# Fitting a nanobody to a thioesterase sheet

A binding site on an exposed β-sheet poses a chemical problem: nonpolar surface lies among charged side chains, and a binder must cover the former without stranding the latter away from water. Here the target was a thioesterase from Alphaproteobacteria and the binder a nanobody. All structures and binding outcomes were predictions, with no measurements behind them.

Target: MTTQHEQSVILAPRTVHLGEFAGWQTWTGADPYESITGPFYFRELVEGQVECAFRAEHRHLNGAGAVHGGCFMTFADFCCFAIAWRALEGRGAVTVALEGDFLAAGREGDLITARGEILRAGAALIFVRGIIAASGRQALSFSGILKRF

Starting nanobody: QVQLVESGGGLVQAGGSLRLSCAASGRFSSIFDKGWYRQAPGKQRELVAAIALSGSTKYGDFVKGRFTISRGNAKNTVYLQMNSLSVEDTAVYYCAAIWSILDDSGKWIVGEPDYWGQGTQVTVSS

Modelled complex:
């Protein structure tokens, strides 16, 4: 019997069927940390472009009532994997760098969105960058490096 | 930063056609939606047409099927084909880069532009 270790793959996302993000994809339910901190969603646009999103709710807030900076960074990490999804070709990966410049606050009820681009996809490393916006206001400029297995 | 450079404006007779081009460059230029706005003297800048990365389009009510927005293939260029021009179309036309906004059902809404070009004059004579 073939072992599962012969196919080291990234966890496949599932399609959401109900609610605001019906038709989008997510790793919520399968990724333990994102299942607590999210849910986070993505969809494909044209020519490999990806858009990510979530609705900011009370659980995403810091003590001052703004979206927590750590939530933005967790979402940025999610975005790196979503943007690189096709380039990973089913292979697993880990984040080896993630950087962000915070530009504006997010608020409860904001639709948090992100778009980005692959700057370079080599044999081992994929370089990703993007912007997260809160209700259209640019909130974080991020970049990340994924190392695929 | 996104930079936008318009071209193709000029003088045209009523009933005529004109094609505007917008070349986008700079960091992140490819991830913004694009649009065309116009401003006639003494009036507010108004949406002419916008095109999302999803391919969705939206037109100002005054366009009435006369204009078509499109993207160049892998190029970072956006076009506005303007047909059946009238004197009321005389304005400075601006290319814009726009961060996408979604409504509560996930449907695209044209947001406020984040970046503007310098504009190109279109003058329609009768």
């Amino acid at each position: 019997m073939t072992t599962q270790h012969e196919q080291s793959v990234i966890l496949a996302p599932r399609t959401v069927h109900l609610g605001e993000f019906a038709g989008w994809q997510t790793w919520t339910g399968a990724d333990p940390y994102e299942s607590i901190t999210g849910p986070f969603y993505f969809r494909e646009l044209v020519e490999g472009q990806v858009e990510c999103a979530f609705r900011a709710e009370h659980r995403h807030l810091n003590g001052a009532g703004a979206v927590h900076g750590g939530c933005f960074m967790t979402f940025a990490d999610f975005c790196c994997f979503a943007i690189a999804w096709r380039a990973l070709e089913g292979r697993g990966a880990v984040t080896v760098a993630l950087e962000g410049d915070f530009l504006a606050a997010g608020r409860e009820g904001d639709l948090i969105t992100a778009r980005g681009e692959i700057l370079r996809a080599g044999a081992a490393l994929i370089f990703v960058r993007g912007i997260i916006a809160a209700s259209g206001r640019q909130a974080l400029s991020f970049s990340g490096i994924l190392k695929r297995f | 930063q996104v930079q936008l450079v318009e071209s193709g404006g000029g003088l045209v007779q009523a009933g005529g056609s004109l094609r505007l081009s917008c070349a986008a460059s700079g960091r992140f230029s490819s991830i913004f939606d694009k649009g065309w706005y116009r401003q006639a003297p003494g009036k507010q800048r108004e949406l002419v047409a916008a095109i999302a990365l999803s391919g969705s389009t939206k037109y100002g009510d005054f366009v009435k099927g006369r204009f078509t927005i499109s993207r160049g293939n892998a190029k970072n260029t956006v076009y506005l084909q303007m047909n059946s021009l009238s004197v009321e179309d005389t304005a400075v036309y601006y290319c814009a880069a726009i961060w996408s906004i979604l409504d509560d059902s996930g449907k695209w809404i044209v947001g406020e532009p984040d970046y503007w070009g310098q504009g190109t004059q279109v003058t329609v004579s009768s």

Numbering is sequential along each chain, not by an antibody scheme. The nanobody's binding loops, CDR1 to CDR3, initially gathered around target Arg115 and Ile131. Each round mutated the reference, meaning the best nanobody so far.

## Round 1: p.Ser30Val and p.Phe32Asn

With p.Ser30Val and p.Phe32Asn, predicted binding was much weaker. In CDR1, Ser30 had hydrogen-bonded to target Glu117, and Phe32 had rested against target Ile131. Valine lacks a hydroxyl and asparagine offers little nonpolar surface, so either could have contributed.

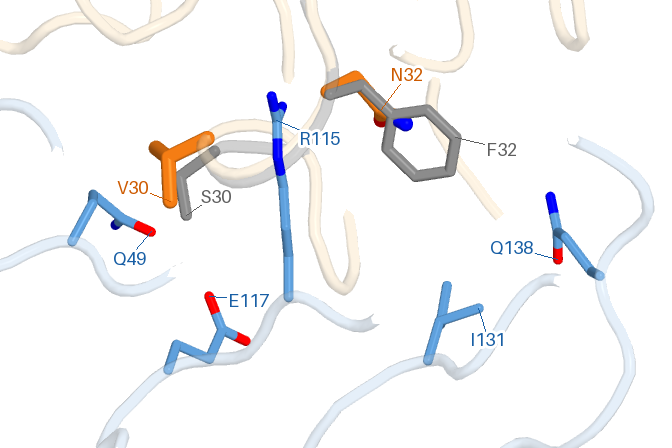
Overlay of p.Ser30Val and p.Phe32Asn on the reference pose, with old side chains gray, new ones orange, and target residues, including Glu117 and Ile131, blue. Only one of the repeated predictions is pictured each time, with dashes for its possible hydrogen bonds; the description keeps to bonds found in a majority of the models.

## Round 2: p.Phe32Gln and p.Ser100Glu

Combining p.Phe32Gln and p.Ser100Glu was predicted to weaken binding greatly. The ring against target Ile131 was removed, as was the CDR3 serine that hydrogen-bonded to target Arg115. Glutamate can pair with arginine, but no reliable pose emerged to support that here.

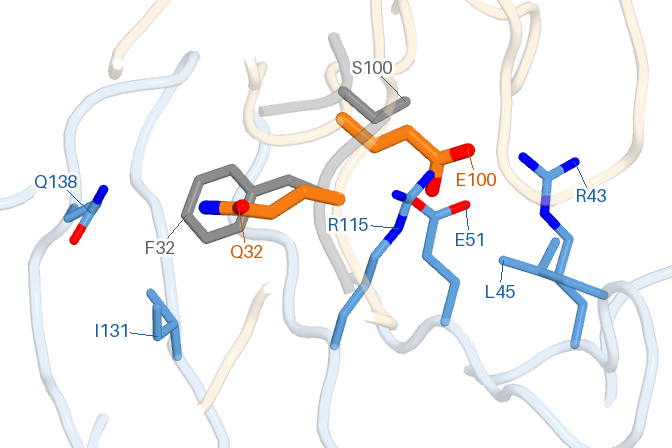
Overlay of p.Phe32Gln and p.Ser100Glu on the reference pose, near target Arg115 and Ile131.

## Round 3: p.Ser100Asp and p.Asp114Leu

The p.Ser100Asp and p.Asp114Leu variant was a far poorer predicted binder. Binder Asp114 had only grazed target Gln138, so disturbing the Ser100 bond to target Arg115 seemed the likelier cause, although neither mutation was isolated.

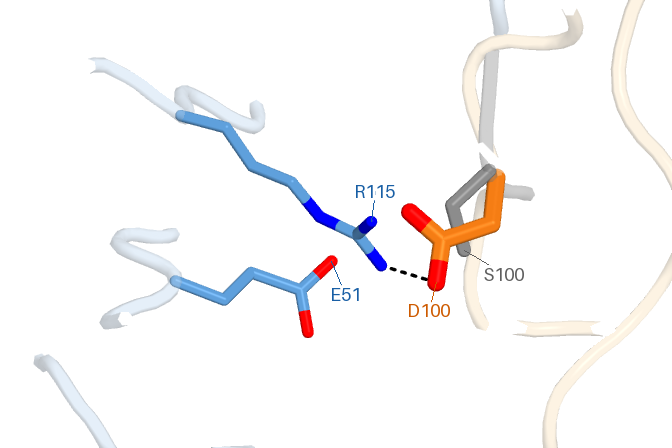
The p.Ser100Asp site with target Glu51 and Arg115.

## Round 4: p.Ser105Thr

Predicted binding was essentially unchanged by p.Ser105Thr. Neither side chain at this CDR3 position made lasting contact with the target, and serine was retained.

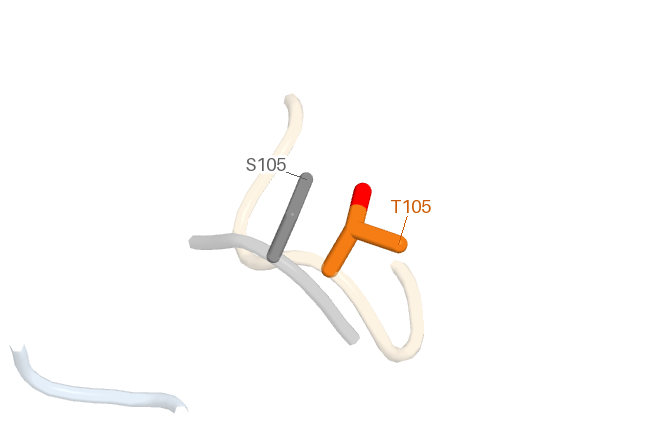
The p.Ser105Thr site, with no target residue near enough to draw.

## Round 5: p.Phe28Gly and p.Asp104Ser

Together, p.Phe28Gly and p.Asp104Ser were expected to reduce affinity sharply. Binder Phe28 had covered target Arg129, Gly130 and Ile131, while binder Asp104 had formed a salt bridge with target Arg55. Ring and charge disappeared together, leaving their contributions unresolved.

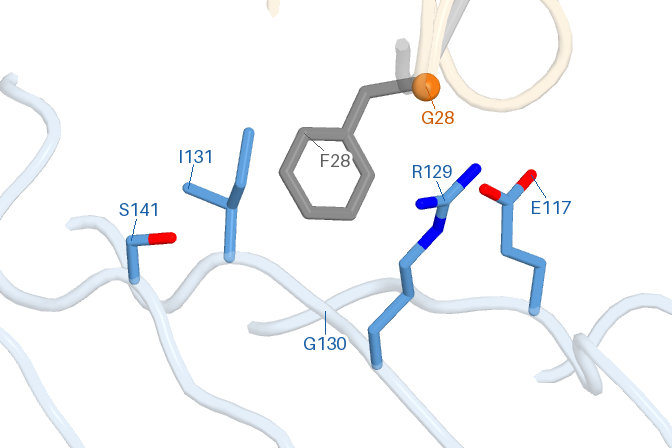
Overlay of p.Phe28Gly on the reference pose, near target Arg129, Gly130 and Ile131.

## Round 6: p.Phe28Ile and p.Phe32Tyr

The nanobody carrying p.Phe28Ile and p.Phe32Tyr was predicted to bind much more weakly. Both phenylalanines had touched target Ile131. Isoleucine is branched rather than flat, and tyrosine adds a hydroxyl, so this patch may have been sensitive to shape, polarity or both.

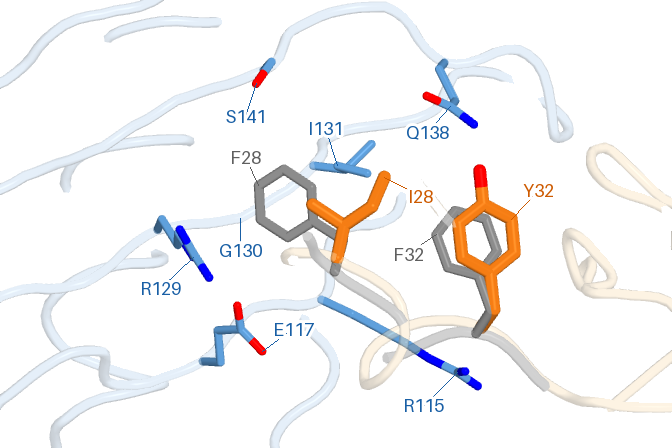
Overlay of p.Phe28Ile and p.Phe32Tyr on the reference pose, around target Ile131.

## Round 7: p.Phe28Gly and p.Ser29Ala

Predicted binding was weaker with p.Phe28Gly and p.Ser29Ala. Glycine lost the ring's packing and merely brushed target Glu117, while binder position 29 had no stable contact before or after. Binder Leu53 gained a backbone hydrogen bond with target Val46, perhaps softening the loss.

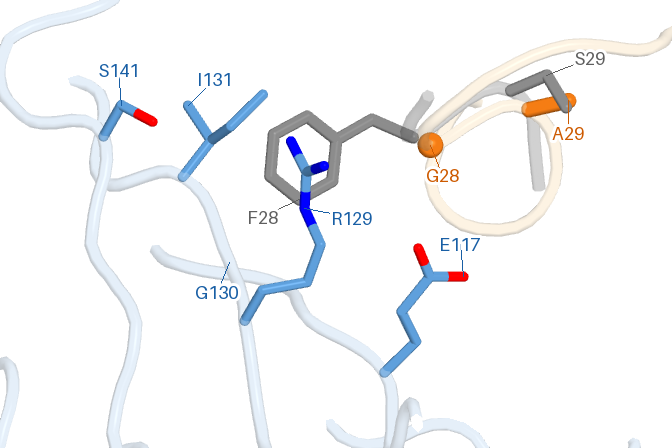
The p.Phe28Gly and p.Ser29Ala sites with target Glu117, Arg129 and Ile131.

## Round 8: p.Leu53Gly

Alone, p.Leu53Gly was predicted to weaken binding severely. This CDR2 leucine had leaned on target Arg115, whose hydrocarbon stem offers nonpolar surface. Glycine removed that side chain and may also have loosened the loop.

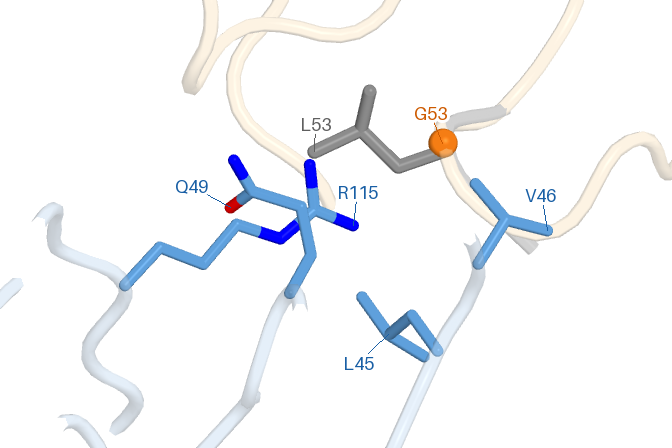
Overlay of p.Leu53Gly on the reference pose, near target Leu45, Val46 and Arg115.

## Round 9: p.Phe28Arg

Introducing p.Phe28Arg gave a much poorer predicted binder. A positive charge replaced the ring beside target Arg129, already close to binder Arg27. Repulsion and lost packing were plausible causes, though the variant could not be placed confidently.

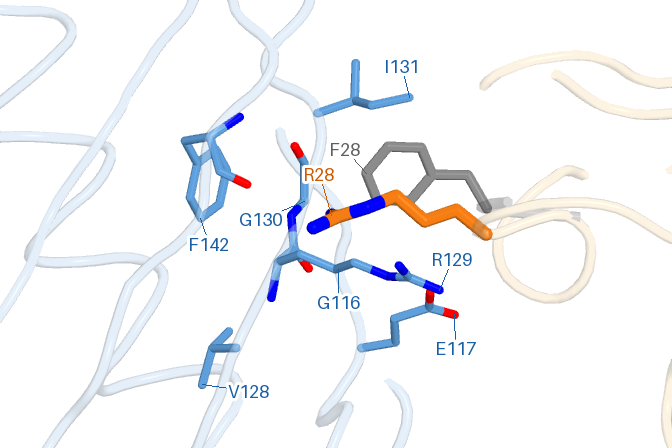
Overlay of p.Phe28Arg on the reference pose, near target Glu117, Arg129 and Ile131.

## Round 10: p.Trp99Gln

A large reduction in affinity was expected from p.Trp99Gln. This CDR3 tryptophan had hydrogen-bonded to target Thr113 and spanned target Ala114, Arg115, Ile131, Ala133 and Gly136. Glutamine can donate hydrogen bonds too, but probably could not replace the broad indole surface.

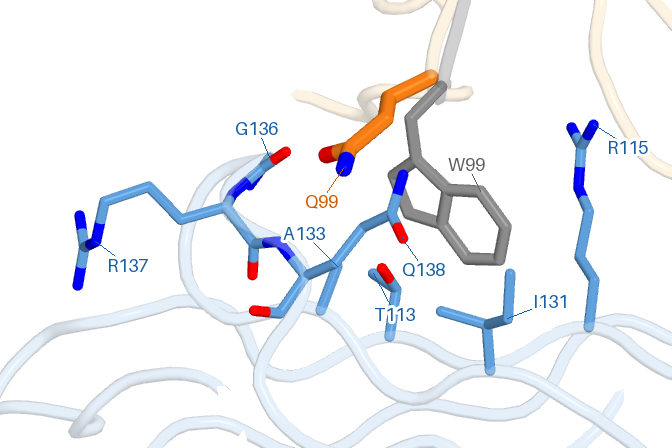
Overlay of p.Trp99Gln on the reference pose, near target Thr113, Arg115 and Ile131.

## Round 11: p.Ile31Trp and p.Asp104Ile

With p.Ile31Trp and p.Asp104Ile, the nanobody was predicted to bind far more weakly. Binder Ile31 had nestled against target Arg115, Gly116 and Ile131, with a backbone hydrogen bond to that arginine. Tryptophan may have been too bulky, while isoleucine at 104 could not preserve the salt bridge to target Arg55.

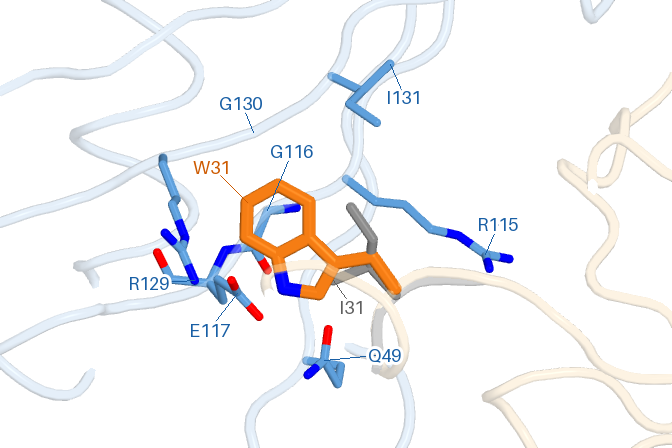
Overlay of p.Ile31Trp on the reference pose, near target Arg115, Gly116 and Ile131.

## Round 12: p.Ser30Lys

Predicted binding became much weaker with p.Ser30Lys. Although lysine complements the charge of target Glu117, it was probably too long to reproduce serine's hydrogen bond. Opposite charges still need suitable geometry.

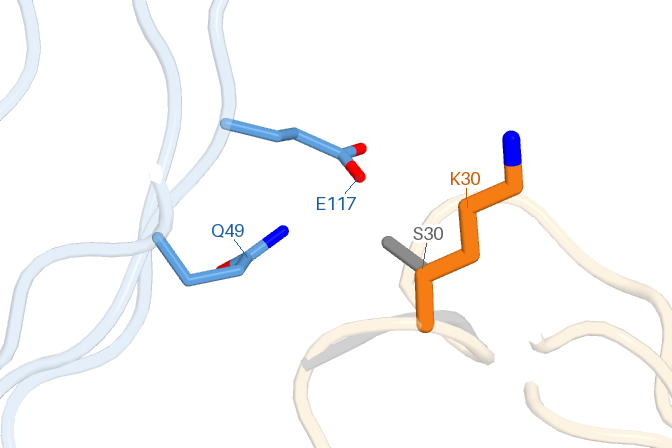
Overlay of p.Ser30Lys on the reference pose, near target Gln49 and Glu117.

## Round 13: p.Phe28Asp and p.Phe32Val

Pairing p.Phe28Asp with p.Phe32Val was expected to reduce affinity greatly. Both rings over target Ile131 were removed, and any attraction between aspartate and target Arg129 apparently failed to compensate.

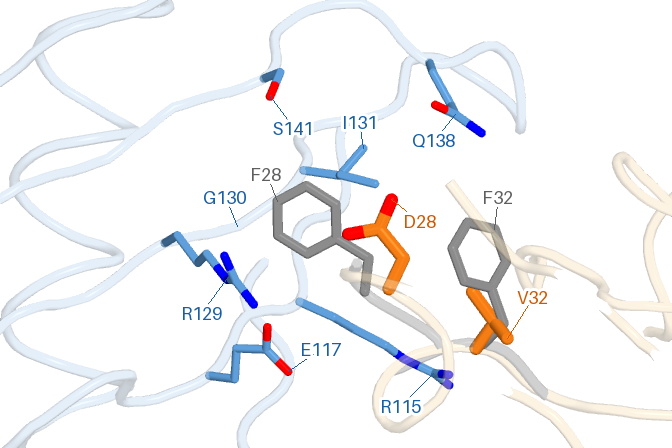
Overlay of p.Phe28Asp and p.Phe32Val on the reference pose, near target Arg129 and Ile131.

## Round 14: p.Phe28Ile and p.Ser100Asn

The mutations p.Phe28Ile and p.Ser100Asn produced a far poorer predicted binder. Packing around target Gly130 or hydrogen bonding to target Arg115 may have suffered, but no dependable pose distinguished these possibilities. The starting nanobody remained the reference.

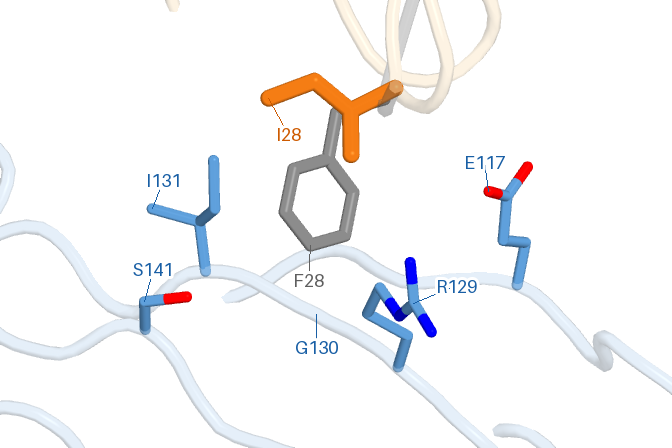
The p.Phe28Ile site with target Arg129, Gly130 and Ile131.

## Round 15: p.Ile101Phe

The mutation p.Ile101Phe was predicted to strengthen binding and was carried forward. Isoleucine had scarcely reached target Gly136, whereas the larger ring lay against target Ser135 and Gly136. Binder Asp114 also gained a hydrogen bond to target Gln138.

These gains apparently outweighed losses elsewhere in CDR3: the Ser100 hydrogen bond to target Arg115, Leu102 packing against target Leu111, and the Asp104 salt bridge to target Arg55.

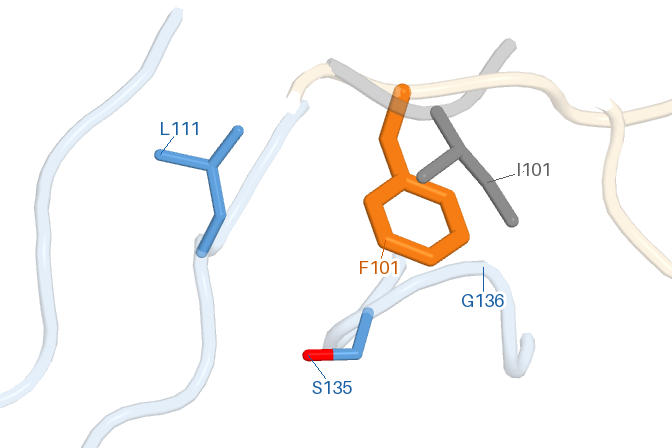
The p.Ile101Phe site with target Leu111, Ser135 and Gly136.

## Round 16: p.Phe28Gly

On the new reference, p.Phe28Gly made predicted binding much weaker and was discarded. Packing across target Arg129, Gly130 and Ile131 gave way to glancing contact with target Glu117 and Arg129. Unlike rounds 5 and 7, this comparison isolated the cost of the glycine substitution.

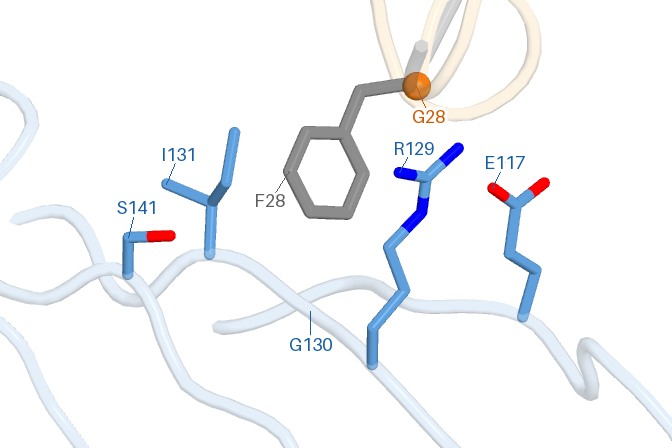
The p.Phe28Gly site with target Glu117, Arg129, Gly130 and Ile131.

## Round 17: p.Pro113Phe and p.Asp114Thr

Jointly, p.Pro113Phe and p.Asp114Thr were expected to enhance affinity, and both were kept. Proline had made no stable contact, but binder Phe113 met target Ile131 and Gln138 and formed a backbone hydrogen bond with target Gly136. Replacing proline frees a backbone NH and allows more conformations, which may have helped.

Binder Thr114 lost aspartate's bond to target Gln138. Binder Phe101 left target Ser135 and Gly136 for target Trp24, Glu51 and Leu111, and binder Trp99 also released that glycine. Neither mutation could be credited alone.

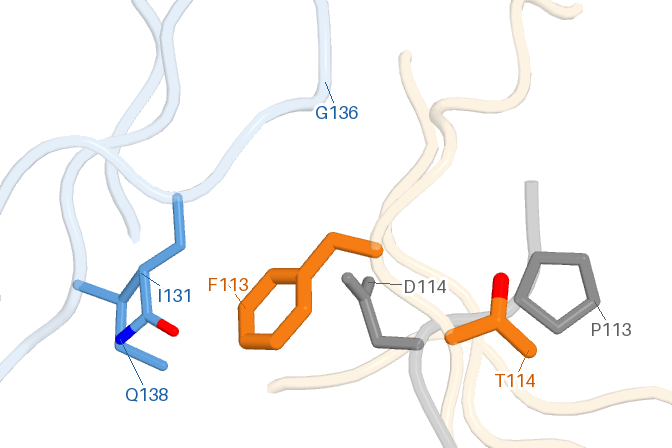
The p.Pro113Phe and p.Asp114Thr sites, with the earlier binder overlaid on the variant's pose, near target Ile131, Gly136 and Gln138.

## What this target wants from a binder

The best design combined p.Ile101Phe, p.Pro113Phe and p.Asp114Thr, and was predicted to bind much more tightly than the start, with a confidently modelled interface.

Final nanobody: QVQLVESGGGLVQAGGSLRLSCAASGRFSSIFDKGWYRQAPGKQRELVAAIALSGSTKYGDFVKGRFTISRGNAKNTVYLQMNSLSVEDTAVYYCAAIWSFLDDSGKWIVGEFTYWGQGTQVTVSS

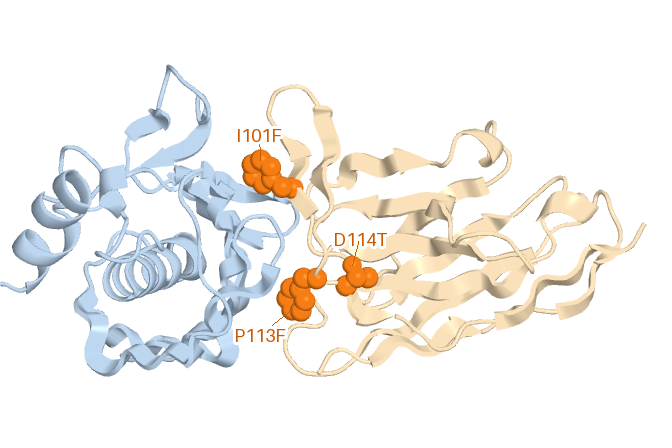
The final complex, with the target pale blue, the binder pale orange and mutated side chains as orange spheres.

The predictions favored nonpolar cover around target Ile131 and Arg115: aromatic rings at binder positions 28, 32 and 99, and aliphatic side chains at 31 and 53. Single mutations supported Phe28, Leu53 and Trp99 directly, whereas Ile31 and Phe32 were only changed alongside other residues. Short polar side chains completed this core, with binder Ser30 bonding to target Glu117 and binder Asp33, never varied, pairing with target Arg115.

The favored CDR3 added phenylalanines at 101, beside target Trp24 and Leu111, and at 113, beside target Ile131 and Gln138. It retained a small serine at 100, although alternatives were tested only in pairs.

The predictions argued against stripping core side chains, making them polar, or introducing a charge merely because an opposite one lay nearby. They favored preserving the fitted core and adding aromatic surface where CDR3 lay near the target but made little contact.